Interviewer: The target is the aspartate carbamoyltransferase regulatory chain from Caldivirga maquilingensis: MMSSKVQERDLIVSKIKDGIVIDHIPAGRALIVLRVLKLKGGEGRVALVMNADSRRLGRKDIVKIEGKELSNDELNLVSLIAPTATINIIRDYSVIKKFQVKLPETVKGVVKCRNPKCITNQPREDAVPTFRVLHLDQPILQCQYCGTYLTIDDINAQLTGER

The starting design is a 78-residue minibinder: NSAAYDNAALRVILRDGRLRVEMLDVIPEDAPYAMEAYRRFARAIADFWREVAGLKRLDVTIVAKDAGGRVLREEPEN

In silico complex, binder last:
């Protein structure tokens, strides 16, 4: 049986000079968070701590990435996957900015509608997938063209190539 | 669900084509079980990096550590 006595300081792999730490990820979602980030292989160390004790969440995951900066699109995707997440931006071995993600009211251009007949899935160029974010117990997206709902599971399926 | 995944704290470090997967706070008699559970997880992480970051070779090390950070077992995946 594994102990829950792992301390938060033990969760930190060595300090990084520049990069990000994404804390307070719901346990089990670290790999999905990594998939929404556009890693190109030029980053330094990538470290995950998974299923750690958390006073806020009970259990959490943590992602640390040397040399990574977050785009607005990546931040929006992280907020959908891990709405409890805390972003730490590291420069010169110090946290220079720390904030909790915020769910936007609308997301545009970051996920595709799962309805194959949606106008945004046609080979036309004029409709960008646009979703209203519904703040239920878990975030749900509603397509603003056809009304189809997406869940976090639907977003994960797109990232694995299954939808 | 997997018992090892449900109750384990894990540390995963990827750098320079090396993937190190550590199960933390392991009781010594559990270490062989922890090593087996890690292999499946380590393969999932390796597949992720192969797919999205283009890494074709990973040197994978799987480690079980006790509460004091002492290594109980350390093995390559293959």
């Amino acid at each position: 049986m594994m102990s829950s006595k792992v301390q938060e300081r033990d969760l930190i792999v060595s300090k990084i000079k520049d990069g990000i730490v994404i804390d307070h990820i719901p346990a089990g979602r670290a790999l999905i968070v990594l998939r929404v980030l556009k890693l190109k292989g030029g980053e330094g160390r990538v470290a995950l701590v998974m299923n750690a004790d958390s006073r806020r969440l009970g259990r959490k995951d943590i992602v640390k990435i040397e040399g990574k900066e977050l785009s607005n699109d990546e931040l929006n995707l992280v907020s959908l996957i891990a709405p409890t997440a805390t972003i730490n931006i590291i420069r010169d071995y110090s946290v220079i900015k720390k904030f909790q993600v915020k769910l936007p009211e609308t997301v545009k251009g970051v996920v595709k509608c799962r309805n194959p007949k949606c106008i945004t899935n046609q080979p036309r160029e004029d409709a960008v997938p646009t979703f209203r974010v519904l703040h239920l117990d878990q975030p749900i997206l509603q397509c603003q063209y056809c009304g189809t709902y997406l869940t976090i599971d639907d977003i994960n399926a797109q990232l694995t190539g299954e939808r | 669900n997997s018992a090892a995944y449900d109750n384990a704290a894990l540390r995963v470090i990827l750098r320079d084509g090396r993937l190190r997967v550590e199960m933390l706070d392991v009781i010594p008699e559990d270490a062989p079980y922890a090593m087996e559970a890690y292999r499946r997880f380590a393969r999932a992480i390796a597949d992720f990096w192969r797919e999205v970051a283009g890494l074709k070779r990973l040197d994978v090390t799987i480690v079980a550590k006790d509460a004091g950070g002492r290594v109980l077992r350390e093995e390559p995946e293959n």

Where do they meet?

Designer: The binder's first strand pairs with a target strand: L10, V12 and L14 make backbone hydrogen bonds to target M50, L48 and V46, respectively. On the binder's helix, F41, F48 and W49 cover a largely hydrophobic patch formed by target L34, R35, L39, V46 and M50. All structures and binding effects here are computed, not measured.

Interviewer: Binder L10 also rests its side chain on target M50. Is L10Y an upgrade?

Designer: No, a predicted downgrade. Tyrosine keeps the backbone bond but loses that packing, and binder V12 loses its packing on target L48. The ring probably fits poorly here.

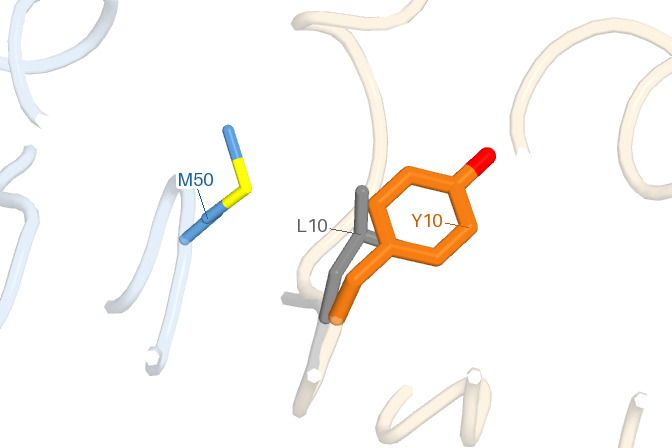
L10Y beside target M50, with the old side chain gray, the new one orange and the target blue. Only one of the repeated predictions is pictured each time, with dashes for its possible hydrogen bonds; some don't hold up in repeat predictions, and the text doesn't count them.

Interviewer: Binder D6, in the opening loop, hydrogen-bonds through its backbone to target N51. Should D6L enhance or reduce affinity?

Designer: It is expected to reduce it. Leucine finds no lasting contact, and the binder shifts, bringing its A3 against target M50 and N51. This loop position may suit aspartate better than a hydrophobic residue.

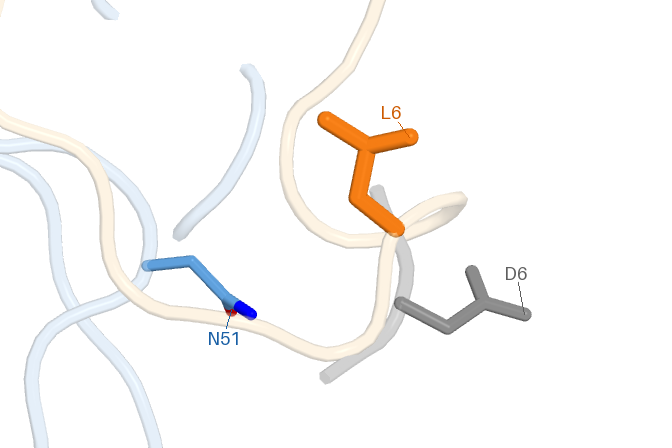
D6L shown with target N51.

Interviewer: Binder W49, on the helix, lies against target L39 and V46. True or false: W49F binds less tightly than the starting design.

Designer: False; it is predicted to bind far more tightly, and becomes the baseline. F49 contacts target L34, V46 and L48, while binder L14 gains packing on target V46. The smaller ring seems to seat better between the target's helix and strand.

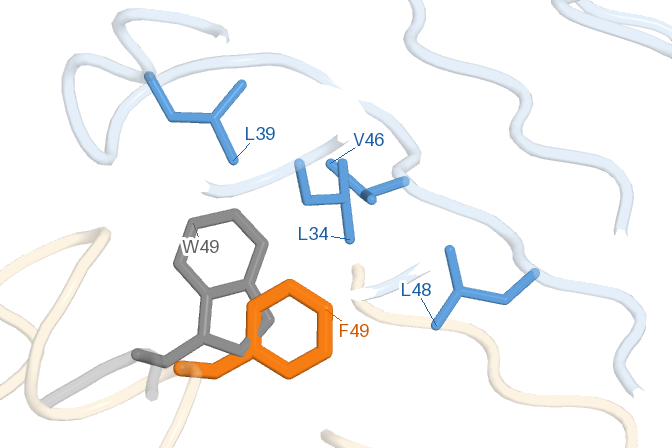
W49F among target L34, L39, V46 and L48.

Interviewer: Binder loop residue N7 only grazes target N51 and R59. What would you expect from N7P?

Designer: Expect roughly unchanged binding. Proline still brushes target N51, and although binder R15 gains a salt bridge to target E66, binder L14 loses its new packing. The asparagine apparently contributes little.

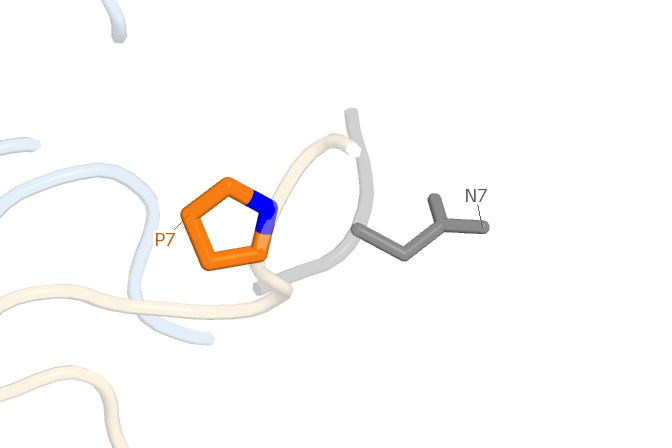
N7P, with the old binder laid onto the new pose and no target residue near enough to draw.

Interviewer: Binder A8 bonds through its backbone to target N51, while I13 touches target R45 and R15 puts a like charge near it. Is A8N with I13T and R15Q an upgrade?

Designer: More of a sidegrade, by prediction. N8 and T13 keep the old contacts, and Q15 hydrogen-bonds to target R45. Removing repulsion ought to help, but the pose shifts and binder L14 loses its packing, so effects may cancel.

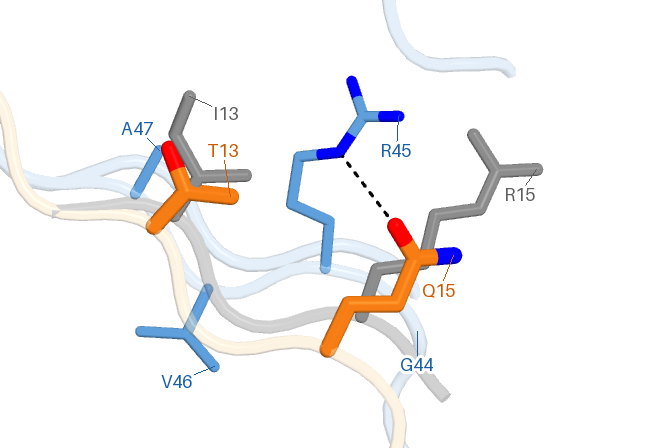
I13T and R15Q opposite target G44, R45, V46 and A47.

Interviewer: In this baseline, binder D6 hardly reaches target N51. Is D6N affinity-enhancing or affinity-reducing?

Designer: Probably reducing, the prediction suggests. Asparagine is just as marginal, so its contacts don't explain the result. Both replacements tried here remove a negative charge, which might matter to the loop.

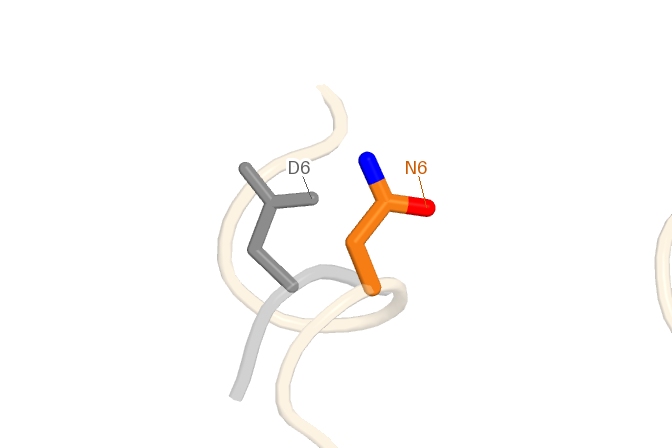
D6N, with no target residue close enough to show.

Interviewer: Binder D25, in a later loop, hydrogen-bonds to target Q7. True or false: D25G weakens binding.

Designer: False; modelled binding is roughly equal. Glycine skims target M2 and V6, and the repositioned binder lays A4 and Y5 against target M1. The lost hydrogen bond looks dispensable or compensated.

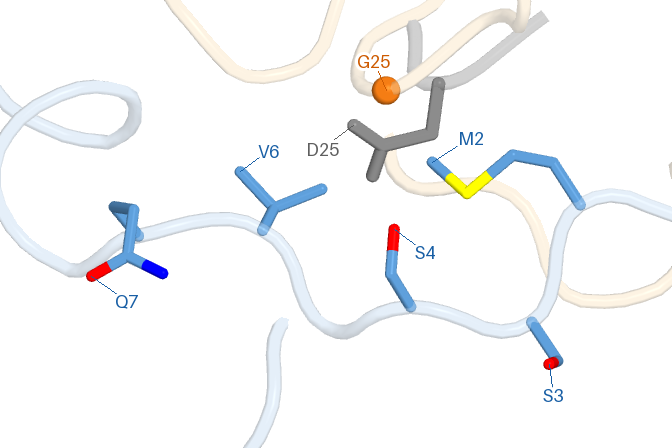
D25G near target M2, S3, S4, V6 and Q7.

Interviewer: Binder R11 lightly touches target D10, L48 and V49; L24, on the second strand, has no stable partner; and D25 bonds to target Q7. What would you expect from R11H, L24T and D25S together?

Designer: Expect weaker binding. H11 settles against target I12 and V49, but neither T24 nor S25 holds a contact, and the pose moves. No single change can be blamed.

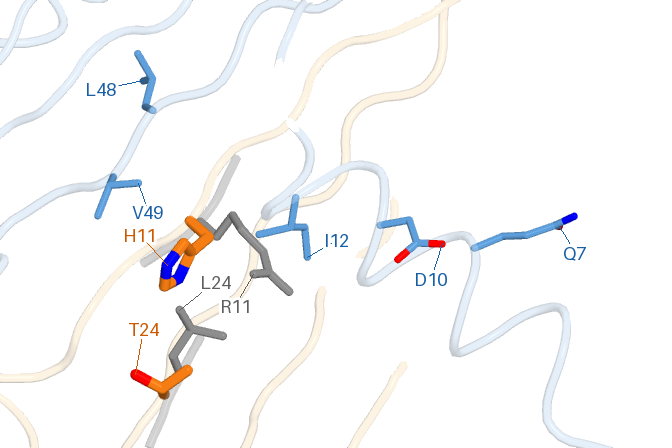
R11H and L24T with target Q7, D10, I12, L48 and V49.

Interviewer: Binder L14 meets target V46 through both backbone and side chain. Is L14Y an upgrade?

Designer: A computed sidegrade on this baseline. Tyrosine preserves both interactions. In a shifted pose, binder D6 gains a salt bridge to target R59 while binder F49 leaves target L34, perhaps an even trade.

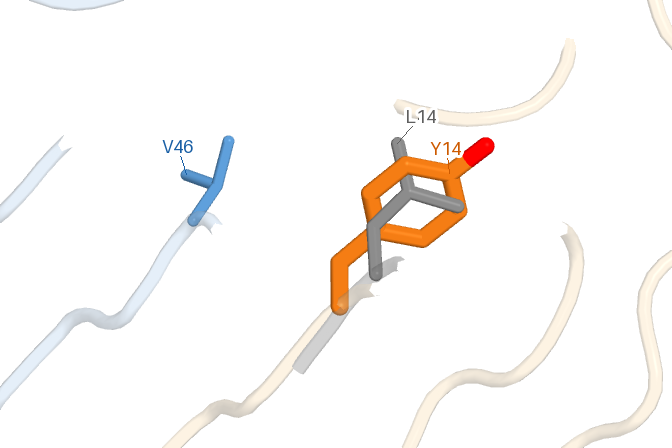
L14Y next to target V46.

Interviewer: Binder A9, early in the first strand, scarcely meets target M50 and N51, while I13 and L14 lean on target R45 and V46. Should A9P, I13V and L14Y together enhance or reduce affinity?

Designer: They are expected to do neither. P9 reaches target V6, and V13 and Y14 keep their predecessors' contacts, which may be why little changes.

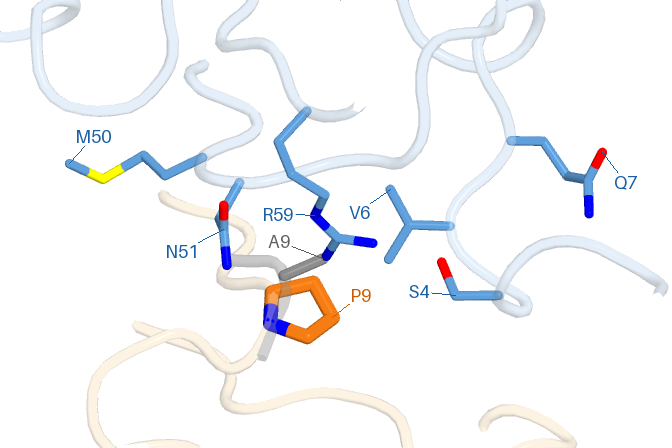
A9P with target S4, V6, Q7, M50, N51 and R59.

Interviewer: Binder A9 and R11 make only glancing contacts, but E51, on the helix, forms a salt bridge with target R35. True or false: the mutant with A9P, R11I and E51R binds less tightly.

Designer: False; predicted binding is about equal. R51 loses the bridge, while P9 contacts target R9 and I11 contacts target E8 and I12. Either the bridge matters little or the new packing offsets its loss.

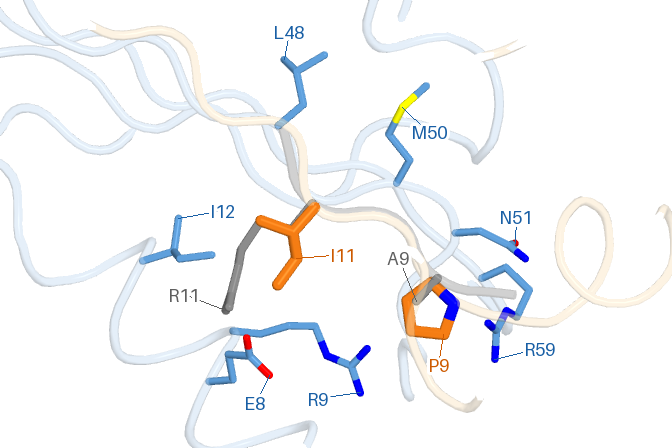
A9P and R11I with target E8, R9, I12, L48, M50, N51 and R59.

Interviewer: Binder A53, also on the helix, just brushes target G41. What would you expect from A53F?

Designer: Expect much the same binding. The ring covers target L39 and V46, but the binder shifts and its F49 loses target L34. One hydrophobic contact may simply replace another.

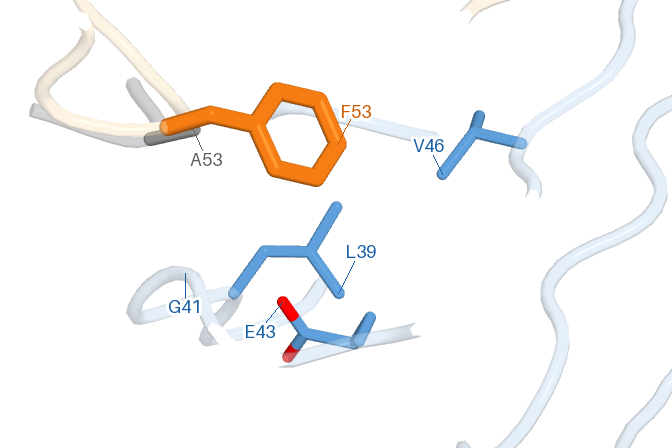
A53F beside target L39, G41, E43 and V46.

Interviewer: Back to binder N7, at the fringe of target N51 and R59. Is N7E an upgrade?

Designer: No, a predicted sidegrade. Glutamate finds no steady partner, though binder Y5 picks up target G28, M50 and N51. As with proline, this side chain seems to matter little.

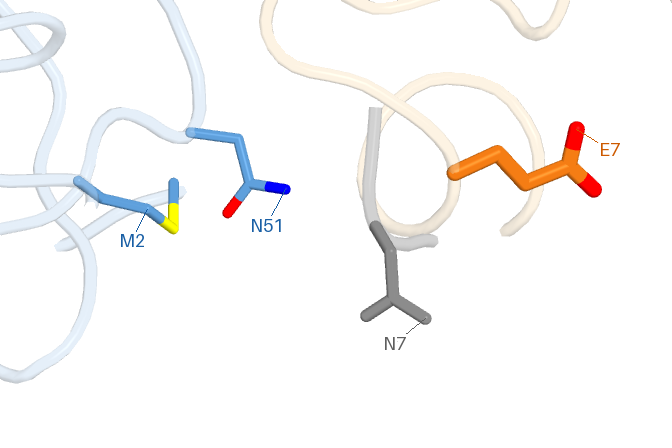
N7E with target M2 and N51.

Interviewer: Binder R11 grazes target D10, L48 and V49, I13 rests on target R45, and A53 skims target G41. Are R11I, I13V and A53Y together enhancing or reducing?

Designer: They are expected to be slightly enhancing, and all three join W49F in the baseline. I11 lightly touches target L48, V13 stays on target R45, and Y53 reaches target L39. The pose adjusts, bringing binder F41 onto target M50. Broader coverage of the hydrophobic patch may help, but no change is isolated.

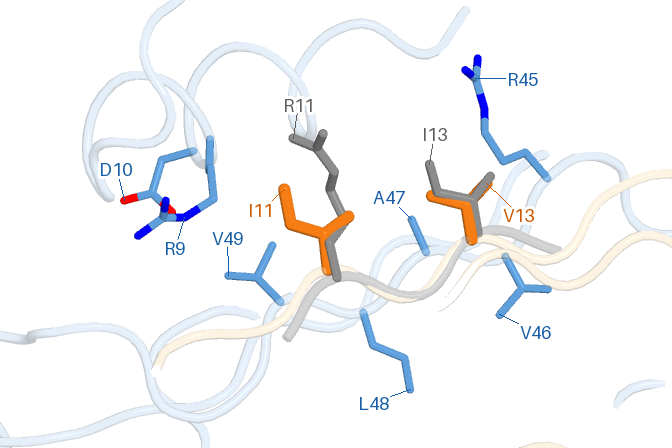
I13V and R11I facing target R9, D10 and R45 through V49.

Interviewer: Binder L10 still pairs with and lies against target M50. True or false: L10K binds less tightly than this baseline.

Designer: False; computed binding is roughly equal, so leucine stays. Lysine moves onto target I12 and V49, and the backbone bonds to target M50 and L48 vanish as the binder shifts. New loop contacts, including binder Y5 on target L31, may compensate, and a flexible lysine may adapt more readily than tyrosine, though the baselines differ.

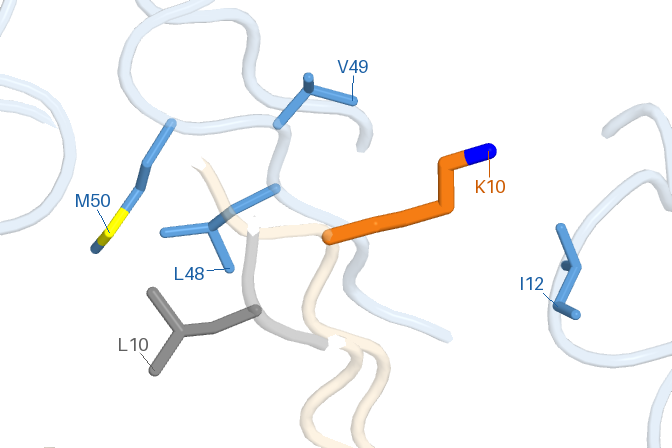
L10K with target I12, L48, V49 and M50.

Interviewer: Binder L14 now has only its backbone bond to target V46. What would you expect from L14Y on this baseline?

Designer: Expect stronger binding, so it is kept. Y14 retains that bond without adding packing, and binder F49 loses target L34. Far along the chain, binder N1 gains contacts with target K15, I16 and I90. The local contacts don't explain the gain. Since L14Y is neutral on the earlier baseline, its benefit probably depends on the accompanying changes.

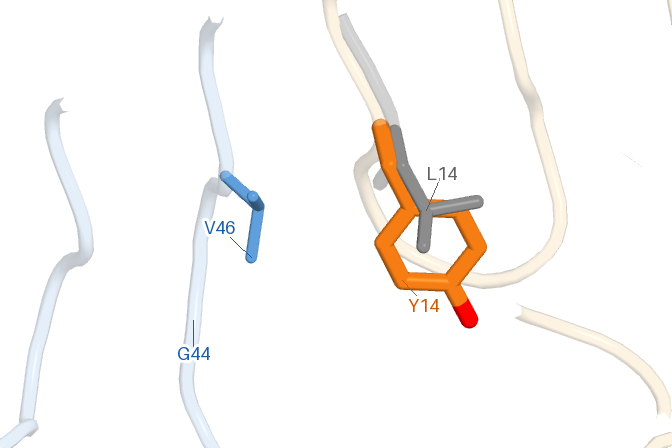
L14Y alongside target G44 and V46.

Interviewer: Which design comes out best overall?

Designer: That last mutant, carrying R11I, I13V, L14Y, W49F and A53Y: NSAAYDNAALIVVYRDGRLRVEMLDVIPEDAPYAMEAYRRFARAIADFFREVYGLKRLDVTIVAKDAGGRVLREEPEN

It is predicted to bind far better than the start, with a confidently modelled interface.

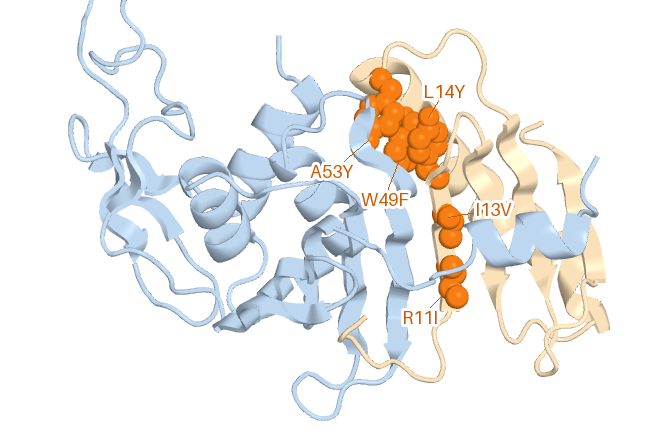
The final complex, with the target pale blue, the binder pale orange and side chains that differ from the start as orange spheres.

Interviewer: So what does this target want from a binder?

Designer: The predictions favor a strand whose positions 10, 12 and 14 pair with target M50, L48 and V46, backed by a helix with a hydrophobic face. The clearest preference is phenylalanine over tryptophan at binder position 49. Around it in the final model, binder F41 covers target M50, F48 covers target L34 and R35, and Y53 lies on target L39 while hydrogen-bonding to target E43.

In the binder, they slightly favor I11, V13 and Y53 as a set, and Y14 in that company. They favor keeping aspartate at 6 and disfavor tyrosine at 10, as well as R11H, L24T and D25S combined. Position 7 looks tolerant, and an extra salt bridge or hydrogen bond is no guarantee of better predicted binding.